Q: The target is a bacterial DNA alkylation repair protein: MAKARNVTKQSLEEEVRSALRWLKSHSTKSTLEGMARYAIPSDKAFGVAYKDMKMLGRLLGRDHELAATLWDTGVYEARMVASFVADPSQVTPAQMDRWCKDFDN

The starting nanobody, numbered sequentially along its chain, is: QVQLAESGGGLVQPGGSLRLSCSASGGTDYLVDMGWYRQAPGKQRELVASIPVLRPSRTNYADSVKGRFTISRDNVEKRVYLEMNNLKPEDTAVYYCNARTLRDSYWGQGTQVTVSS

Folding the sequences together gives this model.
């Protein structure tokens, strides 16, 4: 059925939305203000401490498609979590080059 | 610490249905998954179904229950459910709710499900 592929893509999008909600609920004003002081754009970051980003990666586990989808949101913390969630055995040279070019924080 | 309470067990005829419910309280913010295990007399406790908390579409089922049982979770009330349809005598067991954190597993006291021939 054509719907099996669409259901899987839809569930990845829902999982990313859940991850973003989790990150936003772990935002603190002090972390966000610190990111602004060190030139991390506040409109592309939630202000989540490193320990919480690492925790979310552990709660999500490894899933390369999830990592790619998190990265594509452009949110700073989602990209950090994507690096924790990525499956090293599935990273392609093209993907690594693209992520290195996009990652400037 | 996570505290779990099961309900919904009972006696049913073959082909019947039951819905188990489990509530979780305590340190539930860092759960990896919740699930149901069962143990029949003289047998090892076995996984029935599990649902990851942050990835609820990634449910797992034992082969013996696929297509008959459905696990679901209510994030608002911190509950997990097991809908059991087309029950068979071999489904007779004590069913235990389980919650896993990154470090520990937590268990309920169990609820008896009996499918009489």
């Amino acid at each position: 059925m054509a719907k099996a592929r669409n259901v899987t893509k839809q569930s990845l999008e829902e999982e990313v939305r859940s991850a973003l909600r989790w990150l936003k609920s772990h935002s603190t004003k002090s972390t966000l203000e610190g990111m602004a002081r060190y030139a991390i754009p506040s409109d592309k970051a939630f202000g989540v401490a490193y320990k919480d980003m690492k925790m979310l990666g552990r709660l999500l586990g490894r899933d390369h498609e999830l990592a790619a989808t998190l990265w594509d949101t452009g949110v700073y913390e989602a990209r950090m979590v994507a690096s924790f969630v990525a499956d090293p055995s599935q990273v392609t040279p093209a993907q690594m080059d693209r992520w290195c070019k996009d990652f400037d924080n | 610490q996570v505290q779990l309470a099961e309900s919904g067990g009972g006696l049913v005829q073959p082909g019947g249905s039951l819905r188990l419910s489990c509530s979780a309280s305590g340190g539930t913010d860092y759960l990896v998954d919740m699930g149901w295990y069962r143990q029949a007399p003289g047998k090892q406790r076995e996984l029935v179904a599990s649902i990851p908390v942050l990835r609820p579409s990634r449910t797992n089922y034992a082969d013996s229950v696929k297509g008959r049982f459905t696990i679901s979770r209510d994030n608002v009330e911190k509950r997990v459910y097991l809908e059991m349809n087309n029950l068979k005598p071999e489904d007779t067991a004590v069913y235990y709710c389980n919650a896993r954190t990154l470090r520990d597993s937590y268990w309920g006291q169990g609820t008896q499900v009996t499918v009489s021939s």

A: Every structure and outcome here reflects a computed view of the interface, not a lab measurement.

Q: Does the binder bind the target better with Leu54Arg?

A: No, the prediction is far worse. In the parent, the best design so far, Leu54 of the CDR2 loop rests against target Trp22, Leu59 and Leu60. With arginine, the binder cannot be placed reliably, probably because a charge suits this greasy patch poorly.

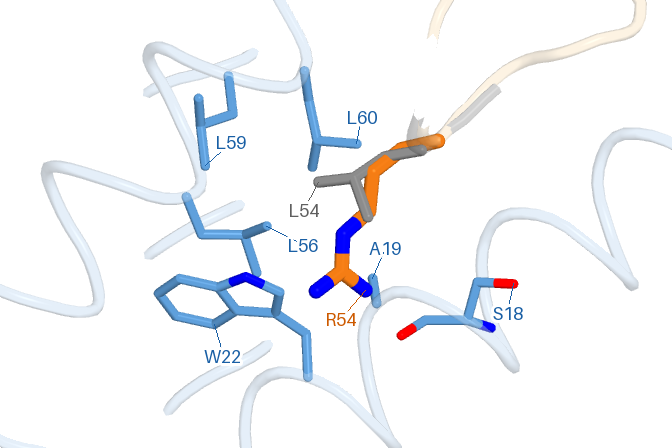
Leu54Arg overlaid on the parent's pose near target Trp22, Leu59 and Leu60, with the old side chain gray, the new one orange and target residues blue. Dashes in these pictures mark polar contacts in a single prediction; the text follows the consensus of the predictions, so the two can differ.

Q: With Arg55Asn, is binding tightened or loosened?

A: Loosened, by the look of the prediction. Arg55 in CDR2 lies against target Leu60 and Leu66 and forms salt bridges with Glu15 and Asp63. The variant's placement is uncertain, but short, neutral asparagine presumably lacks the reach and charge for that job.

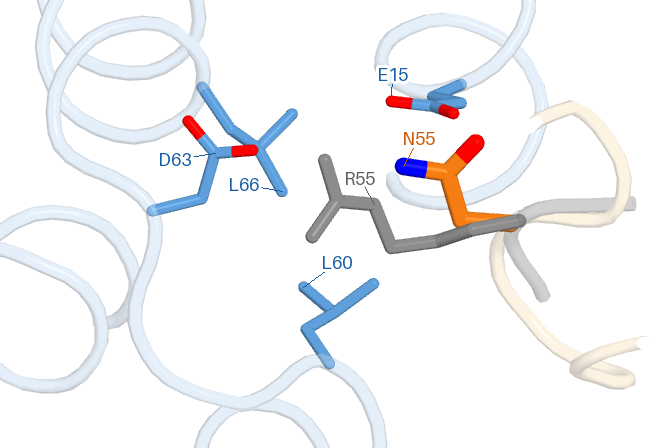
Arg55Asn overlaid on the parent's pose beside target Glu15, Leu60, Asp63 and Leu66.

Q: Quick sanity check on Leu54Phe + Thr101Gly: gain, loss, or wash?

A: A large predicted loss, with no dependable binding geometry. Phenylalanine may be too bulky for leucine's place by target Trp22. Binder Thr101 has no stable target contact, though glycine could loosen its loop, CDR3. Either substitution could be responsible.

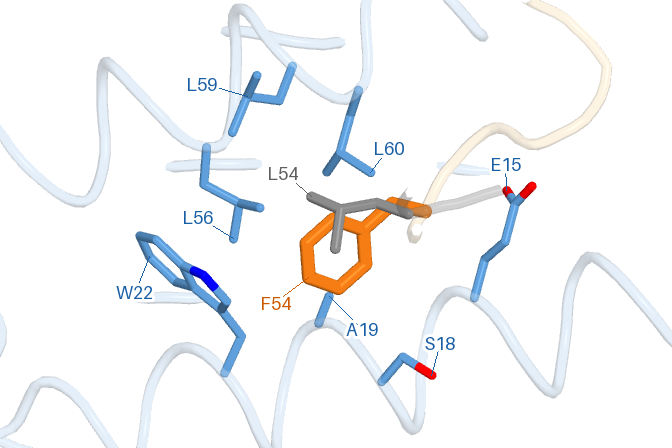
Leu54Phe with target Trp22, Leu59 and Leu60.

Q: How would you characterise the effect of Val32Trp + Ser57Asn?

A: Strongly unfavourable: modelled binding suffers, and no clear pose emerges. In the parent, Val32 of CDR1 grazes target Leu59, while Ser57 of CDR2 hydrogen-bonds to target Glu15. Both replacements are larger and may fit poorly, but this trial cannot separate them.

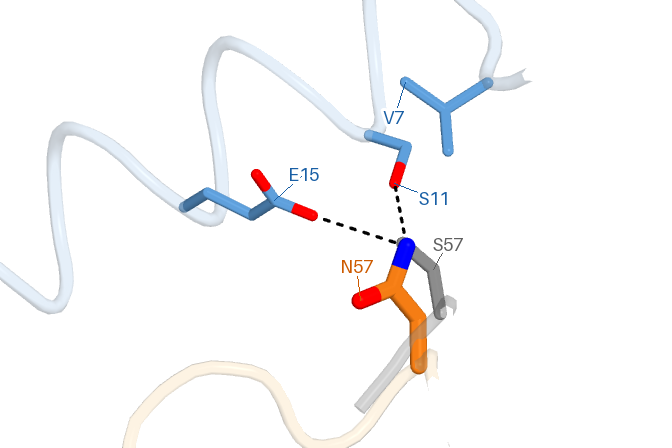
Ser57Asn with target Val7, Ser11 and Glu15.

Q: Does the binder do better with Tyr30Asp + Asp104Gly?

A: Yes, predicted binding is better, and this becomes the parent. Tyr30 in CDR1 leans on target Trp22 and Met55, whereas aspartate only brushes Met55 and Leu59. Position 104 in CDR3 makes no lasting contact before or after. The contacts do not explain the gain, and neither substitution can take sole credit.

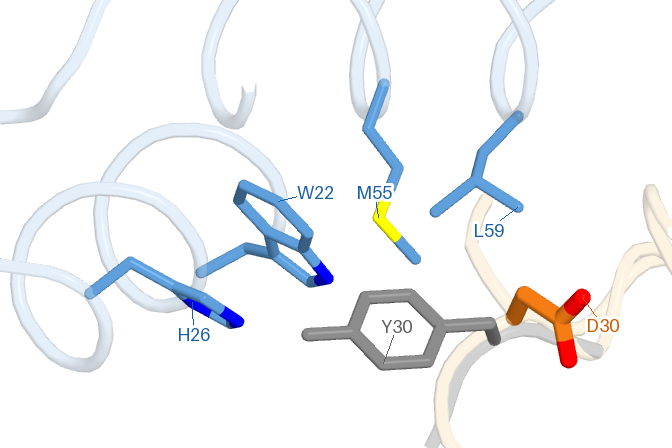
Tyr30Asp with target Trp22, Met55 and Leu59.

Q: With Val32Trp alone, is binding tightened or loosened?

A: Loosened, as modelled. Tryptophan only skims target Leu59, just as valine does, so the extra bulk appears to buy no packing. Why it does harm is unclear from the contacts.

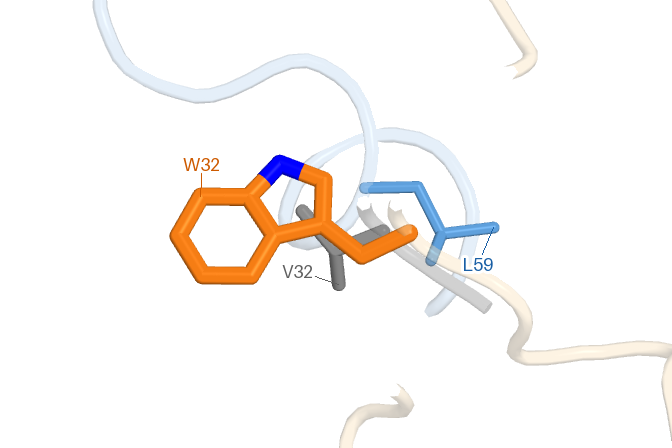
Val32Trp beside target Leu59.

Q: Leu31Ile: gain, loss, or wash?

A: A predicted wash, so the parent keeps Leu31. Both isomers make only glancing contact with target Leu59, suggesting that side-chain branching matters little at this CDR1 position.

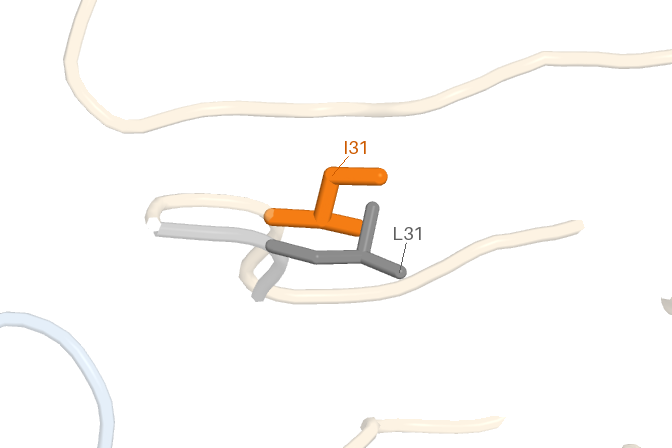
Leu31Ile, with no target residue near enough to draw.

Q: What is the effect of Asp30Ile + Leu102Gln?

A: Very unfavourable in the prediction, which leaves the pose unresolved. Binder Asp30 has only light contact with target Met55 and Leu59, but Leu102 in CDR3 sits against target Arg58 and Leu59. Putting a polar amide into that packing is a plausible cause, although Asp30Ile may contribute.

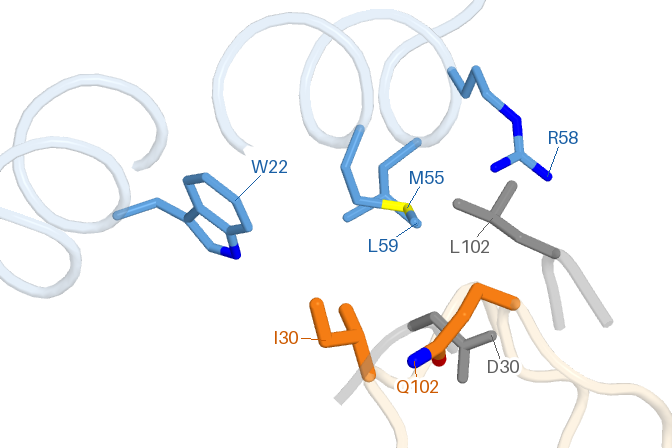
Asp30Ile + Leu102Gln with target Trp22, Met55, Arg58 and Leu59.

Q: Is binding better with Leu54Ile + Arg58Leu?

A: No, it is expected to be far worse, and the binder finds no convincing position. Isoleucine branches nearer the backbone than leucine and may fit target Trp22, Leu59 and Leu60 less well. Replacing the binder's Arg58, in CDR2, also removes a side chain that meets target Val7 and forms salt bridges with Glu15 and Asp63. This trial alone cannot apportion the loss.

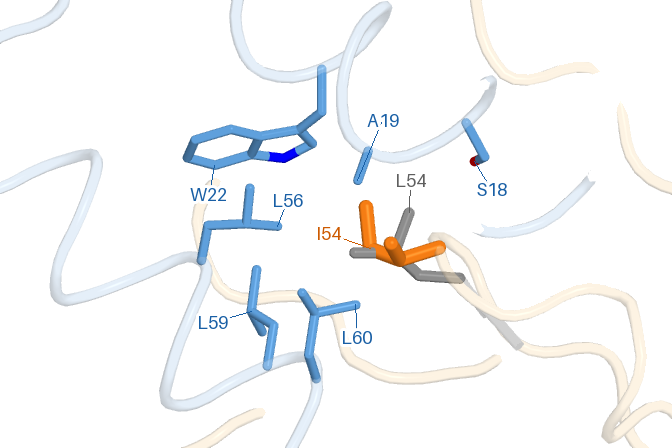
Leu54Ile with target Trp22, Leu59 and Leu60.

Q: Does Asp29Phe + Arg55Ile tighten or loosen binding?

A: It loosens predicted binding greatly, leaving no trustworthy pose. Asp29 in CDR1 merely brushes target His26, Met55 and Leu59. Binder Arg55 pairs with target Glu15 and Asp63 and hydrogen-bonds to the backbone of Leu60. An isoleucine side chain can do neither, which may explain much of the drop, though Asp29Phe is not ruled out.

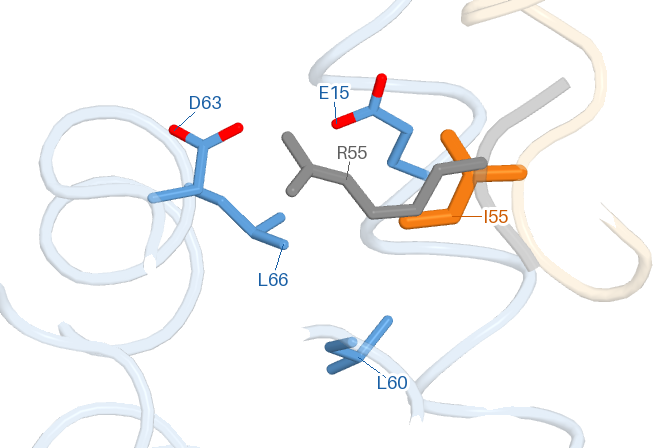
Arg55Ile with target Glu15, Leu60, Asp63 and Leu66.

Q: Quick check on Arg55Asn + Thr59Ser: gain, loss, or wash?

A: A large computed loss. Asparagine still touches target Glu15 but gives up arginine's salt bridges and its contacts with target Leu60, Asp63 and Leu66. Binder position 59, in CDR2, has no settled contact either way. Since Arg55Asn also hurts alone in the starting design, it is the likelier cause.

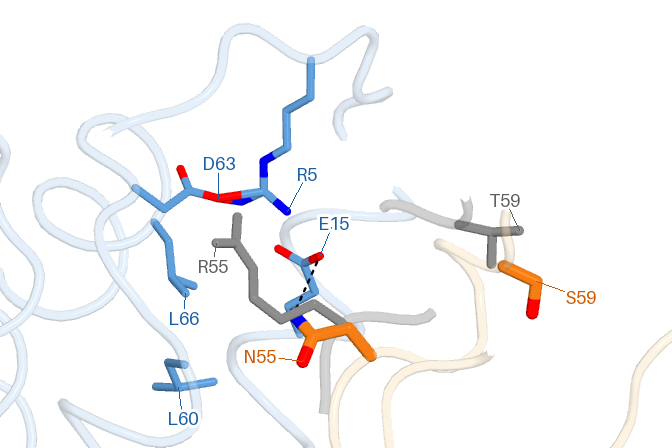
Arg55Asn + Thr59Ser with target Glu15, Leu60, Asp63 and Leu66.

Q: Characterise the effect of Arg55His.

A: Unfavourable: predicted binding suffers badly, and the pose becomes uncertain. Histidine is shorter than arginine and mostly uncharged at neutral pH, so it probably cannot bridge target Glu15 and Asp63.

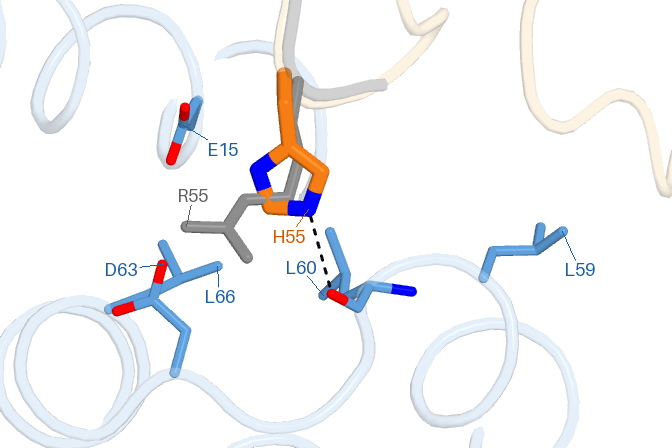
Arg55His with target Glu15, Leu60, Asp63 and Leu66.

Q: Does the binder bind better with Arg58Leu + Leu102Pro?

A: No, it is predicted to be about the same, and the parent stays. Binder position 58 trades its salt bridges and target Val7 for contact with target Arg5. Pro102 meets target Met55 instead of Arg58 and Leu59. Target Glu15 gains packing from binder Pro56 and a backbone hydrogen bond from Ser57, but binder Arg55 comes near the like charge of target Arg5. Gains and losses may cancel.

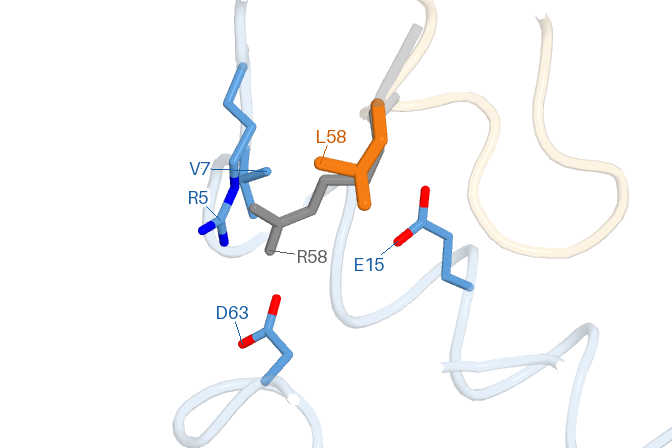
Arg58Leu with target Arg5, Val7, Glu15 and Asp63.

Q: With Arg58Leu alone, is binding tightened or loosened?

A: Tightened, going by the prediction, and this becomes the parent. Leucine gives up the salt bridges and only grazes target Val7 and Glu15. However, binder Pro56 now rests on Glu15, while Ser57 adds packing against Val7 and a backbone hydrogen bond to Glu15. The loop may seat better without the long arginine. By inference, Leu102Pro offsets this benefit in the previous trial, and Leu54Ile is the likelier culprit in its pair.

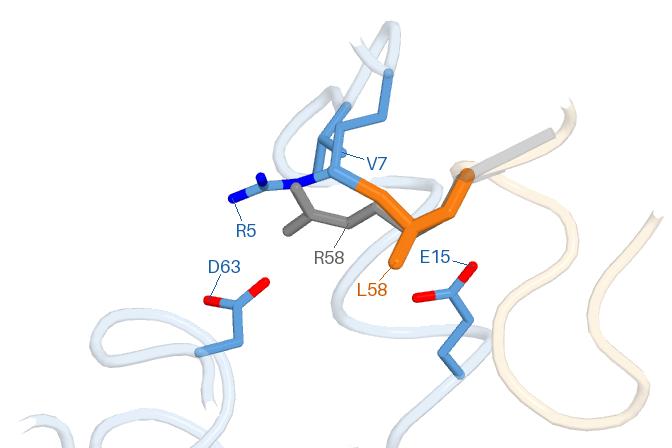
Arg58Leu beside target Arg5, Val7, Glu15 and Asp63.

Q: Ser57Ala + Leu102Ile: gain, loss, or wash?

A: A modelled loss. Alanine keeps the backbone hydrogen bond to target Glu15 but loses serine's side-chain bond to it and the packing against Val7. Binder Ile102 retains leucine's partners, target Arg58 and Leu59. That points to the missing hydroxyl without isolating it.

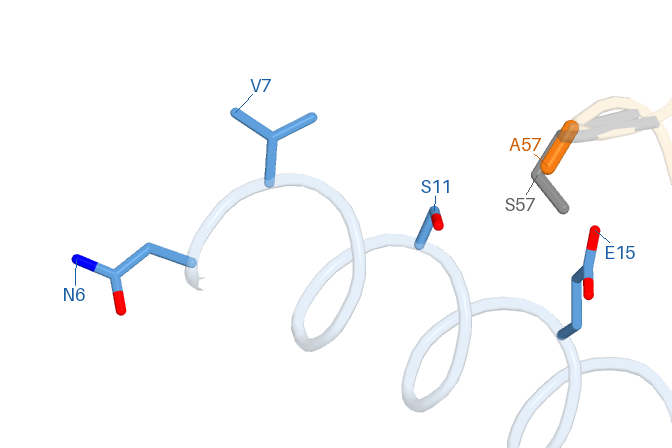
Ser57Ala with target Val7, Ser11 and Glu15.

Q: How does Asp29Asn + Leu58Asn affect binding?

A: Very unfavourably, according to the prediction, which yields no reliable arrangement. In the parent, Asp29 lightly touches target Met55 and Leu59, and Leu58 skims target Val7 and Glu15. One substitution removes a charge and the other adds polarity, but such faint contacts do not explain so large a drop.

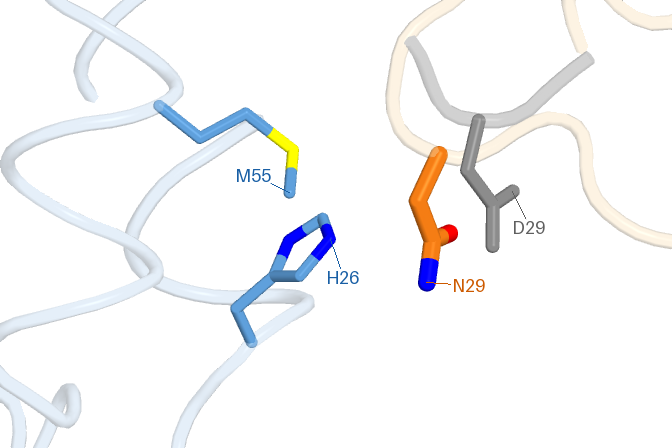
Asp29Asn with target His26 and Met55.

Q: Which design is best overall?

A: The one carrying Tyr30Asp + Arg58Leu + Asp104Gly. It is predicted to bind far better than the start, with moderate confidence in its interface: QVQLAESGGGLVQPGGSLRLSCSASGGTDDLVDMGWYRQAPGKQRELVASIPVLRPSLTNYADSVKGRFTISRDNVEKRVYLEMNNLKPEDTAVYYCNARTLRGSYWGQGTQVTVSS

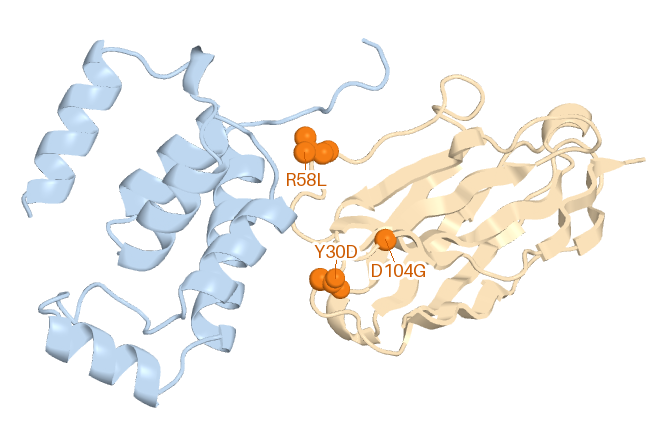
The whole final complex, with the target pale blue, the binder pale orange and side chains that differ from the start as orange spheres.

Q: What does this target want from a binder?

A: The predictions favour an interface carried mainly by CDR2. Position 54 suits leucine, against target Trp22, Leu59 and Leu60. Position 55 calls for arginine's length and positive charge, reaching target Glu15 and Asp63. Binder Pro56 and the small, hydrogen-bonding Ser57 also engage Glu15, while leucine at binder position 58 outperforms arginine despite forgoing salt bridges. From CDR3, hydrophobic Leu102 covers target Arg58 and Leu59.

They also favour keeping binder Asp30 and Gly104 together. They argue against replacing Arg55 or putting arginine at 54 or tryptophan at 32. Less certainly, because the evidence comes from paired substitutions, they discourage reshaping Leu54, replacing Ser57, or putting glutamine or proline at 102.